# Fitting a minibinder to a winged helix domain

How can a small protein grip a surface where aromatic and aliphatic side chains lie among charged ones? Covering nonpolar groups is generally favorable, but stripping water from a charge is costly. This mostly helical site on a bacterial winged helix DNA-binding domain protein poses that problem to a 68-residue binder.

Target sequence: MMSYGKALFFVLNGAGVLIMIQDPQPQRYLTDADELVFLVEEVPRKLRRLFDSSTARFGLTRTQWRALAYMFRTPGLTQTELAKCLELERASVGRVIDQLEEADYVVRRAVKGNRRVWTLHLLPKAIRILPALRSEADTVYARLLAGIPAADLITVKNLLAAMSANLE

Starting binder: MKKFTKEEVDELIKNGENPLQAMLDEAQYVLDNDPDLDPDDEEGFDEILDELFKENFELAGDYLMHFL

Here is the predicted structure of the unmutated complex.
């Protein structure tokens, strides 16, 4: 029996016959499209959670790490630009940068000729942790992709790209 | 300072190696082979690493997109 967009559950009874039972999860039946969209949202959420654990091992909060990541991408990023990236008020980003400076990850430098503009520069301590952070990410990727054949990964990548293009 | 080429990075990745670790290894190699510097000089290492990062910041940026 097929019910479009609904999950069907079966168990073997004492006679070895498959019988349909009420879904032991909440009483909800999703279409195949609903289930796909749910998974597309769930996987990155789980990945984010695992990546956040990786940064916590280095003694960094998520906001502190996001600040560092933006600085890694853009040498000479200003404090004002960082506030925009993080979607934080100037005072809040100032506190994050103060914490990173105290930890020897970052230094503020005034722009030559304009003492009201601060550029943000990574110190070697921040650069030294990059390989370990990437290694943690690679471990998460290996866990994510475990048991999935290479051909299927190519198919998934192509399908996700197509879905992304449909929403342009 | 050395600028890692795309070909070098691709080969490292193909071999299961970490391009960001390669940058740190290059800093140590430069330190080890400088006749005027002590191979255990942490400040010297950090100065070399800073210059390598400035030359190769795109490499680091590409690998950190997942943390944003």
């Amino acid at each position: 029996m097929m019910s479009y967009g609904k999950a069907l559950f079966f168990v073997l009874n004492g006679a070895g016959v498959l019988i349909m039972i009420q879904d032991p999860q909440p009483q909800r039946y999703l279409t195949d499209a609903d289930e796909l969209v749910f998974l597309v949202e769930e996987v990155p959420r789980k990945l984010r959670r695992l990546f956040d654990s990786s940064t916590a091992r280095f003694g960094l909060t998520r906001t502190q790490w996001r600040a560092l990541a933006y600085m890694f991408r853009t040498p000479g990023l200003t404090q004002t630009e960082l506030a925009k990236c993080l979607e934080l008020e100037r005072a809040s980003v100032g506190r994050v940068i103060d914490q990173l400076e105290e930890a020897d990850y970052v230094v503020r430098r005034a722009v030559k000729g304009n003492r009201r503009v601060w550029t943000l520069h990574l110190l070697p301590k921040a650069i030294r942790i990059l390989p370990a952070l990437r290694s943690e990410a690679d471990t998460v990727y290996a866990r994510l992709l475990a048991g999935i054949p290479a051909a299927d990964l190519i198919t998934v990548k192509n399908l996700l790209a197509a879905m992304s293009a449909n929403l342009e | 300072m050395k600028k890692f080429t795309k070909e070098e990075v691709d080969e490292l990745i193909k071999n299961g190696e970490n391009p960001l670790q390669a940058m740190l290894d290059e800093a140590q190699y430069v330190l080890d082979n400088d006749p005027d510097l002590d191979p255990d000089d942490e400040e010297g290492f950090d100065e070399i690493l800073d210059e390598l990062f400035k030359e190769n910041f795109e490499l680091a940026g590409d690998y950190l997109m997942h943390f944003l």

All structures and binding outcomes here are computed predictions, with no affinity measurements behind them. Each round mutates the incumbent, the best binder so far, and is judged against it.

## Round 1: M23W

Problem: What happens when tryptophan replaces Met23 in the binder's second helix?

Solution: The mutation is predicted to be damaging. Methionine only grazes target Ile127, and the variant cannot be placed reliably. The rigid indole may be harder to accommodate than a flexible chain.

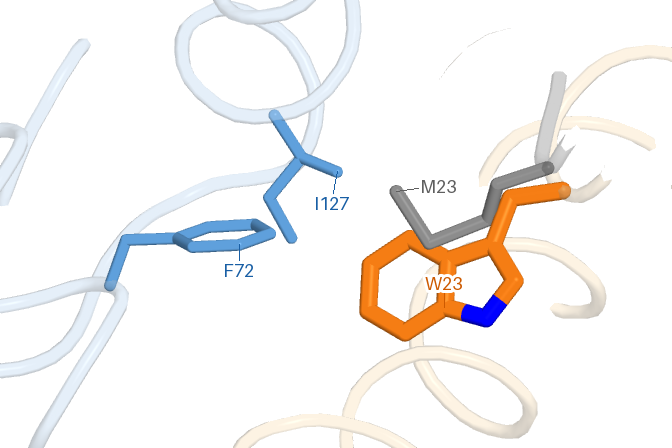
M23W beside target Phe72 and Ile127, with the old side chain gray, the new one orange and target residues blue. The close-ups each come from a single predicted structure, whose polar contacts are dashed; the description keeps to bonds found in a majority of the models.

## Round 2: L64K and L68F

Problem: How does the binder fare with lysine in helix 3 and phenylalanine at its terminus?

Solution: Together they are predicted to be damaging. Binder Leu64 originally rests against target Trp65, Phe72 and Leu130, while binder Leu68 meets target Ala69, Tyr70 and Arg73. The variant's pose is uncertain. Burying lysine's charge is a plausible cost, though neither mutation is tested alone.

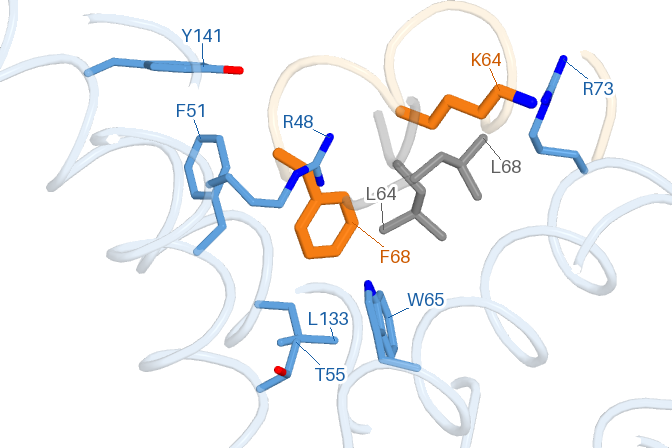
L64K and L68F, laid onto the earlier pose, with target residues including Phe51, Trp65 and Arg73.

## Round 3: N18S

Problem: What follows from shortening the binder's loop residue Asn18 to serine?

Solution: A damaging effect is predicted. Asparagine touches target Pro131 and hydrogen-bonds to its backbone. Serine may be too short for that bond, although no dependable pose shows this.

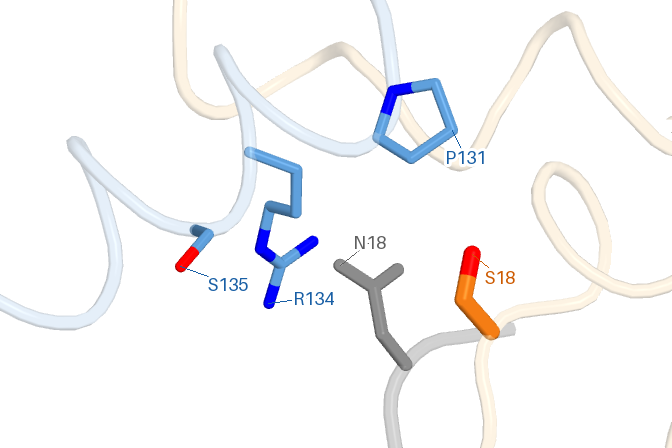
N18S with target Pro131, Arg134 and Ser135.

## Round 4: G61D and L68Q

Problem: What do an aspartate in helix 3 and a terminal glutamine do?

Solution: The pair is predicted to be severely damaging. Binder Gly61 skims target Phe72 and Arg73, so aspartate might crowd them, while glutamine could weaken leucine's nonpolar packing. With paired mutations and an unresolved pose, the cause stays open.

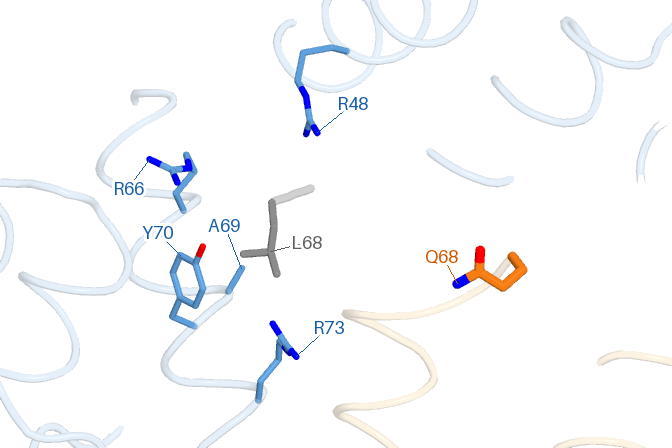
L68Q, laid onto the earlier pose, near target Arg66, Ala69, Tyr70 and Arg73.

## Round 5: D50M and F57Y

Problem: In helix 3, an acid becomes methionine and a phenyl ring gains a hydroxyl. What results?

Solution: This combination is predicted to be advantageous and becomes the incumbent. Methionine lies against target Pro124 and Ile127, which aspartate hardly reaches, and tyrosine keeps phenylalanine's contact with target Pro75. Binder His66 loses its contacts with target Phe51 and Tyr141. Better nonpolar coverage may outweigh that loss, but neither mutation can take sole credit.

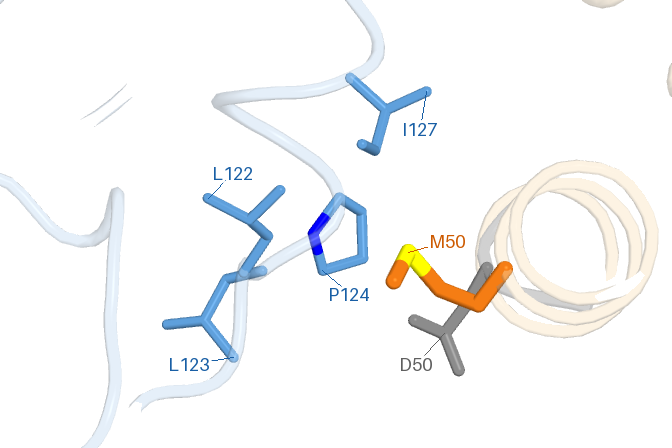
D50M with target Leu122, Leu123, Pro124 and Ile127.

## Round 6: Y57H

Problem: How does histidine compare with the newly installed tyrosine?

Solution: Histidine is predicted to be advantageous and is carried forward. It retains the contact with target Pro75, adds one with target Phe72 and hydrogen-bonds to the backbone of target Arg73. Its compact ring apparently combines packing with a well-placed polar nitrogen.

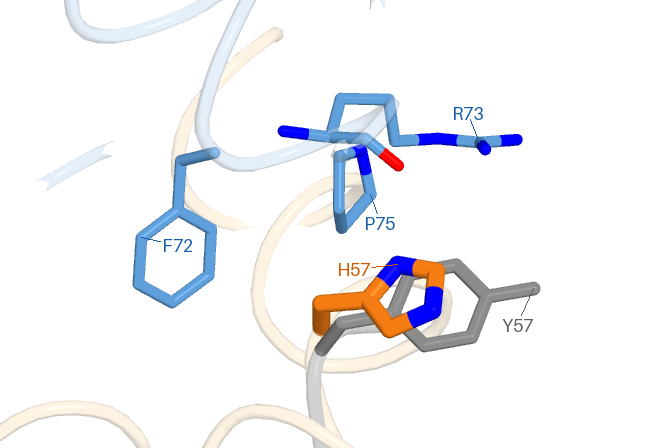
Y57H with target Phe72, Arg73 and Pro75.

## Round 7: L49V and M65E

Problem: What if helix 3 takes a shorter aliphatic residue and a new acid?

Solution: The prediction is that this is damaging. Valine still touches target Ile127, but glutamate gives up methionine's packing against target Ala69 and Tyr70 and scarcely reaches target Arg73. Binder Leu20, Phe45 and Phe53 also shed contacts. Looser packing may explain the result, with either mutation contributing.

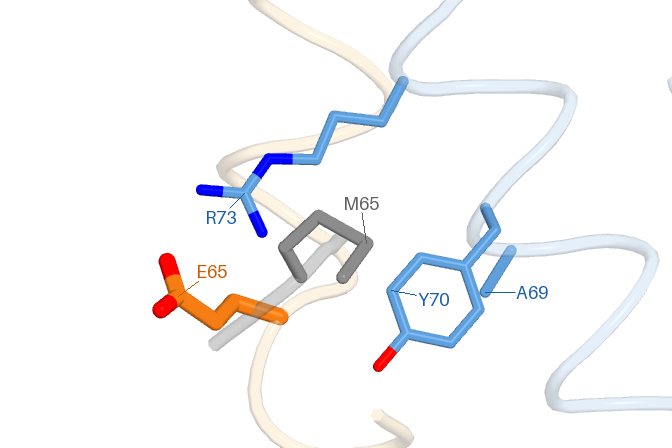
M65E with target Ala69, Tyr70 and Arg73.

## Round 8: Y63F and F67R

Problem: Late in helix 3, what comes of removing a hydroxyl and exchanging a ring for arginine?

Solution: These mutations are predicted to be damaging. Binder Tyr63 hydrogen-bonds to target Arg134 and Asp138, whereas phenylalanine makes no lasting contact. Binder Arg67 gains a salt bridge to target Asp138 but abandons target Phe51, Trp65 and Ala137. The ion pair seems insufficient to repay the combined losses.

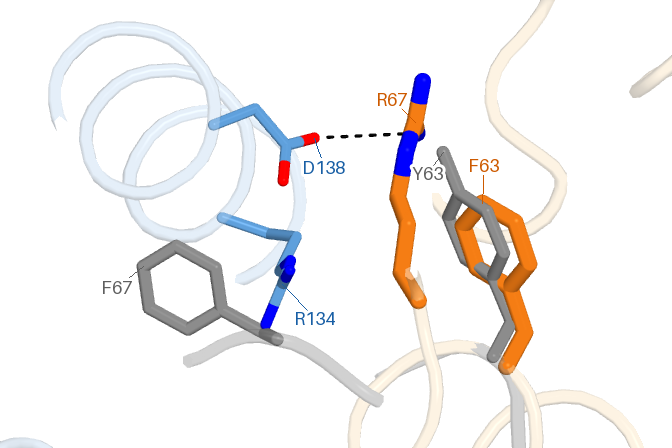
Y63F and F67R near target Arg134 and Asp138, with the old binder laid onto the new pose.

## Round 9: A60L

Problem: What is the effect of enlarging binder Ala60, in helix 3, to leucine?

Solution: Predicted to be advantageous, leucine joins the incumbent. Both side chains touch target Phe72, but leucine probably covers the ring more fully. Elsewhere, the backbone of binder Phe67 gains a hydrogen bond to target Tyr141.

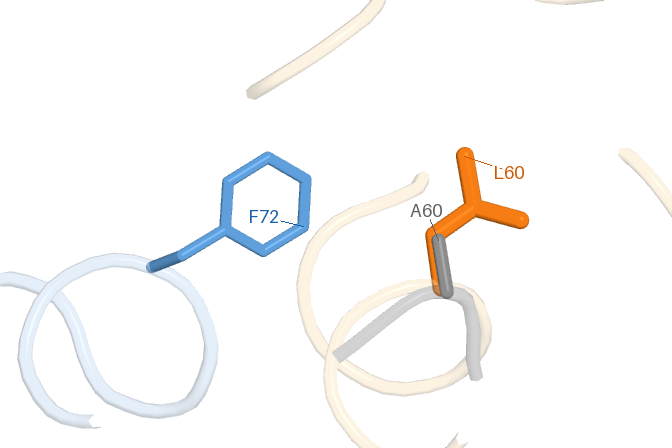
A60L with target Phe72.

## Round 10: F45W

Problem: How does tryptophan serve in place of binder Phe45 in helix 3?

Solution: The larger ring is predicted to be damaging. Either aromatic side chain lies against target Arg128, so the contacts do not explain the difference.

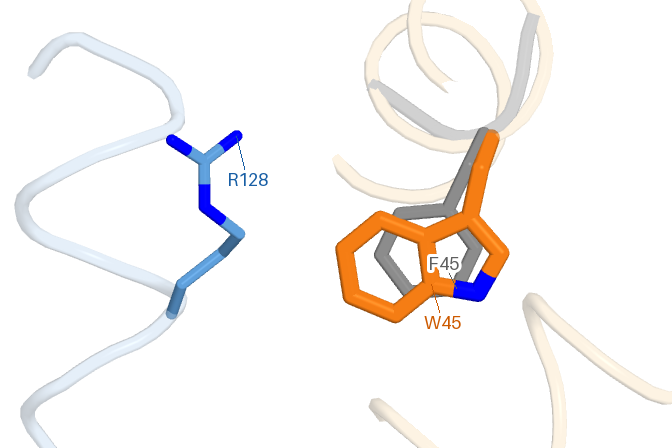
F45W with target Arg128.

## Round 11: M50K and H57W

Problem: What do lysine and tryptophan bring to these previously mutated positions?

Solution: They are predicted to be strongly damaging. Lysine keeps target Pro124 but loses target Ile127. Tryptophan touches target Arg73 and Pro75, without histidine's hydrogen bond or its contact with target Phe72. Binder Met65 and Phe67 lose contacts too. Charge on a nonpolar patch and an oversized ring could both contribute.

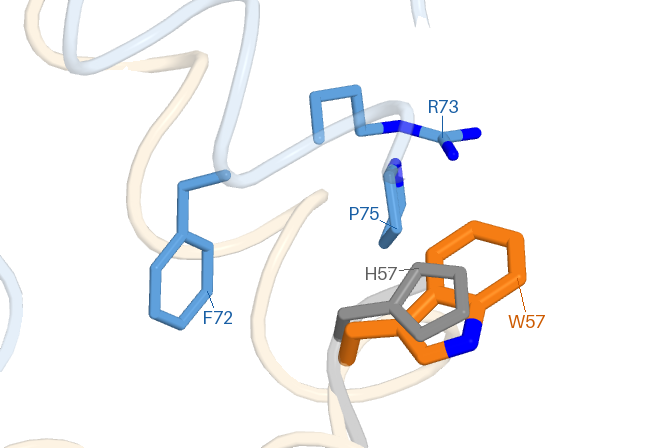
H57W with target Phe72, Arg73 and Pro75.

## Round 12: L60Y

Problem: How does the design respond when binder Leu60 becomes aromatic?

Solution: Tyrosine is predicted to be damaging. It still meets target Phe72, but binder Tyr63 loses its packing against target Arg134 and its hydrogen bond to target Asp138. Leucine may fill a space that alanine underfills and tyrosine crowds.

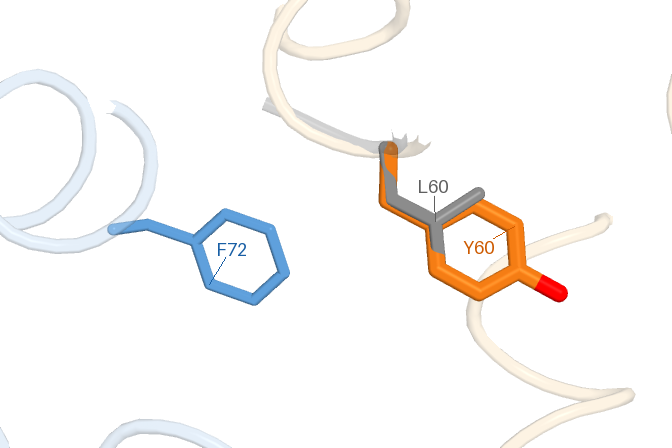
L60Y with target Phe72.

## Round 13: M23W

Problem: What does this helix 2 mutation do in the current incumbent?

Solution: Again it is predicted to be damaging. Tryptophan keeps methionine's contact with target Phe72 and adds target Ile127. However, binder Leu20 parts from target Phe72, and binder Leu24 from target Arg128, suggesting that the bulk displaces its neighbors.

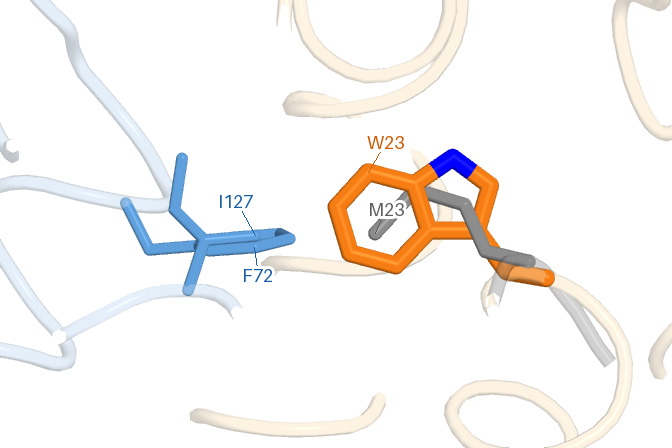
M23W with target Phe72 and Ile127.

## Round 14: M65V

Problem: What changes when valine replaces binder Met65 in helix 3?

Solution: Valine is predicted to be tolerated, performing about the same, so the incumbent keeps methionine. Both contact target Ala69 and Tyr70, where a short nonpolar side chain appears sufficient.

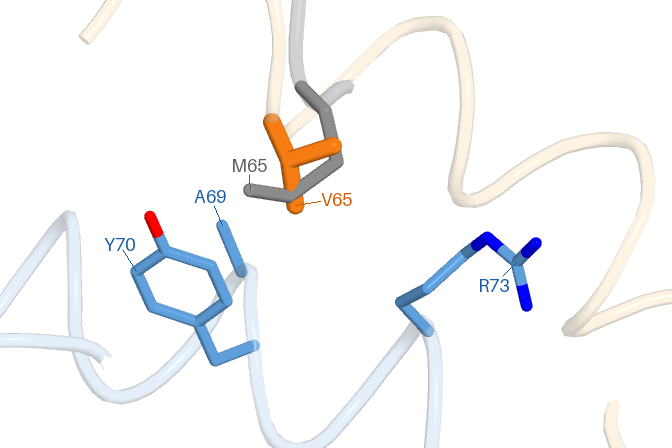
M65V with target Ala69, Tyr70 and Arg73.

## Round 15: F45W and F67Q

Problem: Two phenylalanines in helix 3 become tryptophan and glutamine. How does the variant compare?

Solution: The double mutation is predicted to be damaging. Tryptophan stays against target Arg128, and glutamine preserves the contacts with target Trp65, Arg134, Ala137 and Tyr141, leaving no evident structural cause. Since F45W is unfavorable alone, glutamine's own effect is unknown.

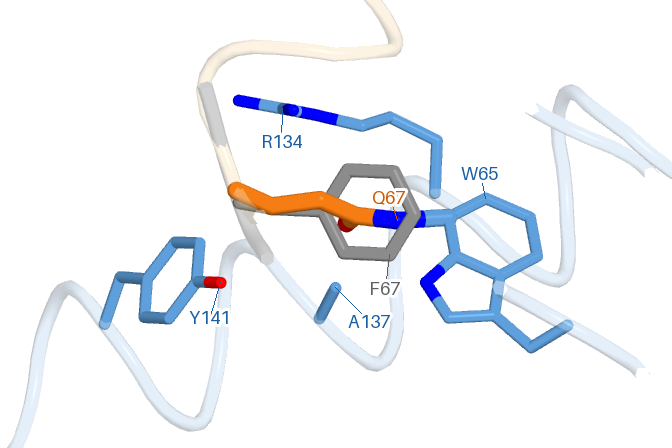
F67Q with target Trp65, Arg134, Ala137 and Tyr141.

## Round 16: F45I

Problem: What if binder Phe45 becomes a branched aliphatic residue?

Solution: Isoleucine is predicted to be damaging. Steady contact with target Arg128 disappears, as does the backbone hydrogen bond from binder Phe67 to target Tyr141. Isoleucine probably lacks the reach and flat face that let an aromatic ring lie against arginine.

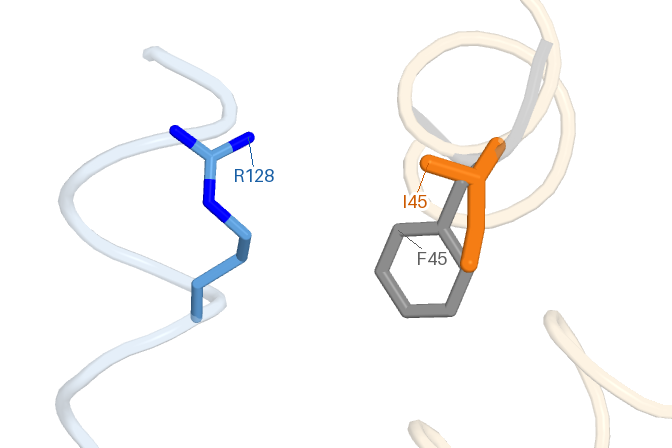
F45I with target Arg128.

## The design with D50M, F57H and A60L

The best design is the incumbent from round 9, predicted to be far better than the start.

Final binder: MKKFTKEEVDELIKNGENPLQAMLDEAQYVLDNDPDLDPDDEEGFDEILMELFKENHELLGDYLMHFL

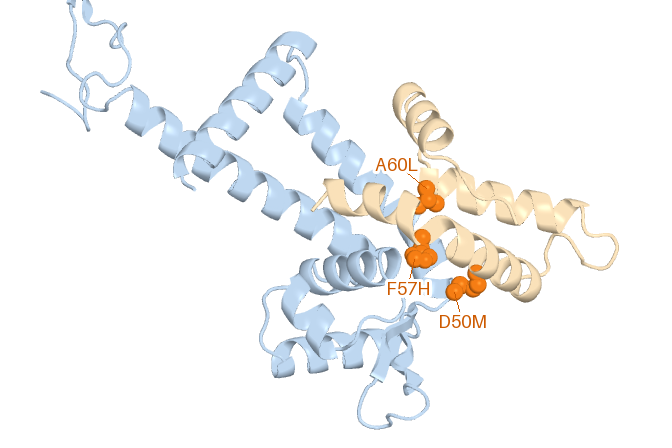
The final complex, with the target pale blue, the binder pale orange and side chains that differ from the start as orange spheres.

## What this target wants

The predictions favor nonpolar coverage of target Phe72, Pro124, Ile127 and Leu130, supplied by binder Leu20, Met23, Leu49, Met50, Phe53, Leu60 and Leu64. They favor phenylalanine at binder position 45, against target Arg128, and accept methionine or valine at position 65. Binder Phe67 extends the packing to target Trp65 and Tyr141.

The favored polar residues have specific partners: binder Asn18 and His57 hydrogen-bond to the target backbone, binder Tyr63 bonds to target Asp138, and binder Asp46 and Asp62 pair with target Arg128 and Arg73, respectively.

On the binder, the predictions argue against serine at 18, tryptophan at 23 or 45, isoleucine at 45 and tyrosine at 60. Charges at positions 50, 61, 64, 65 and 67 also look unfavorable, although that evidence comes only from paired mutations.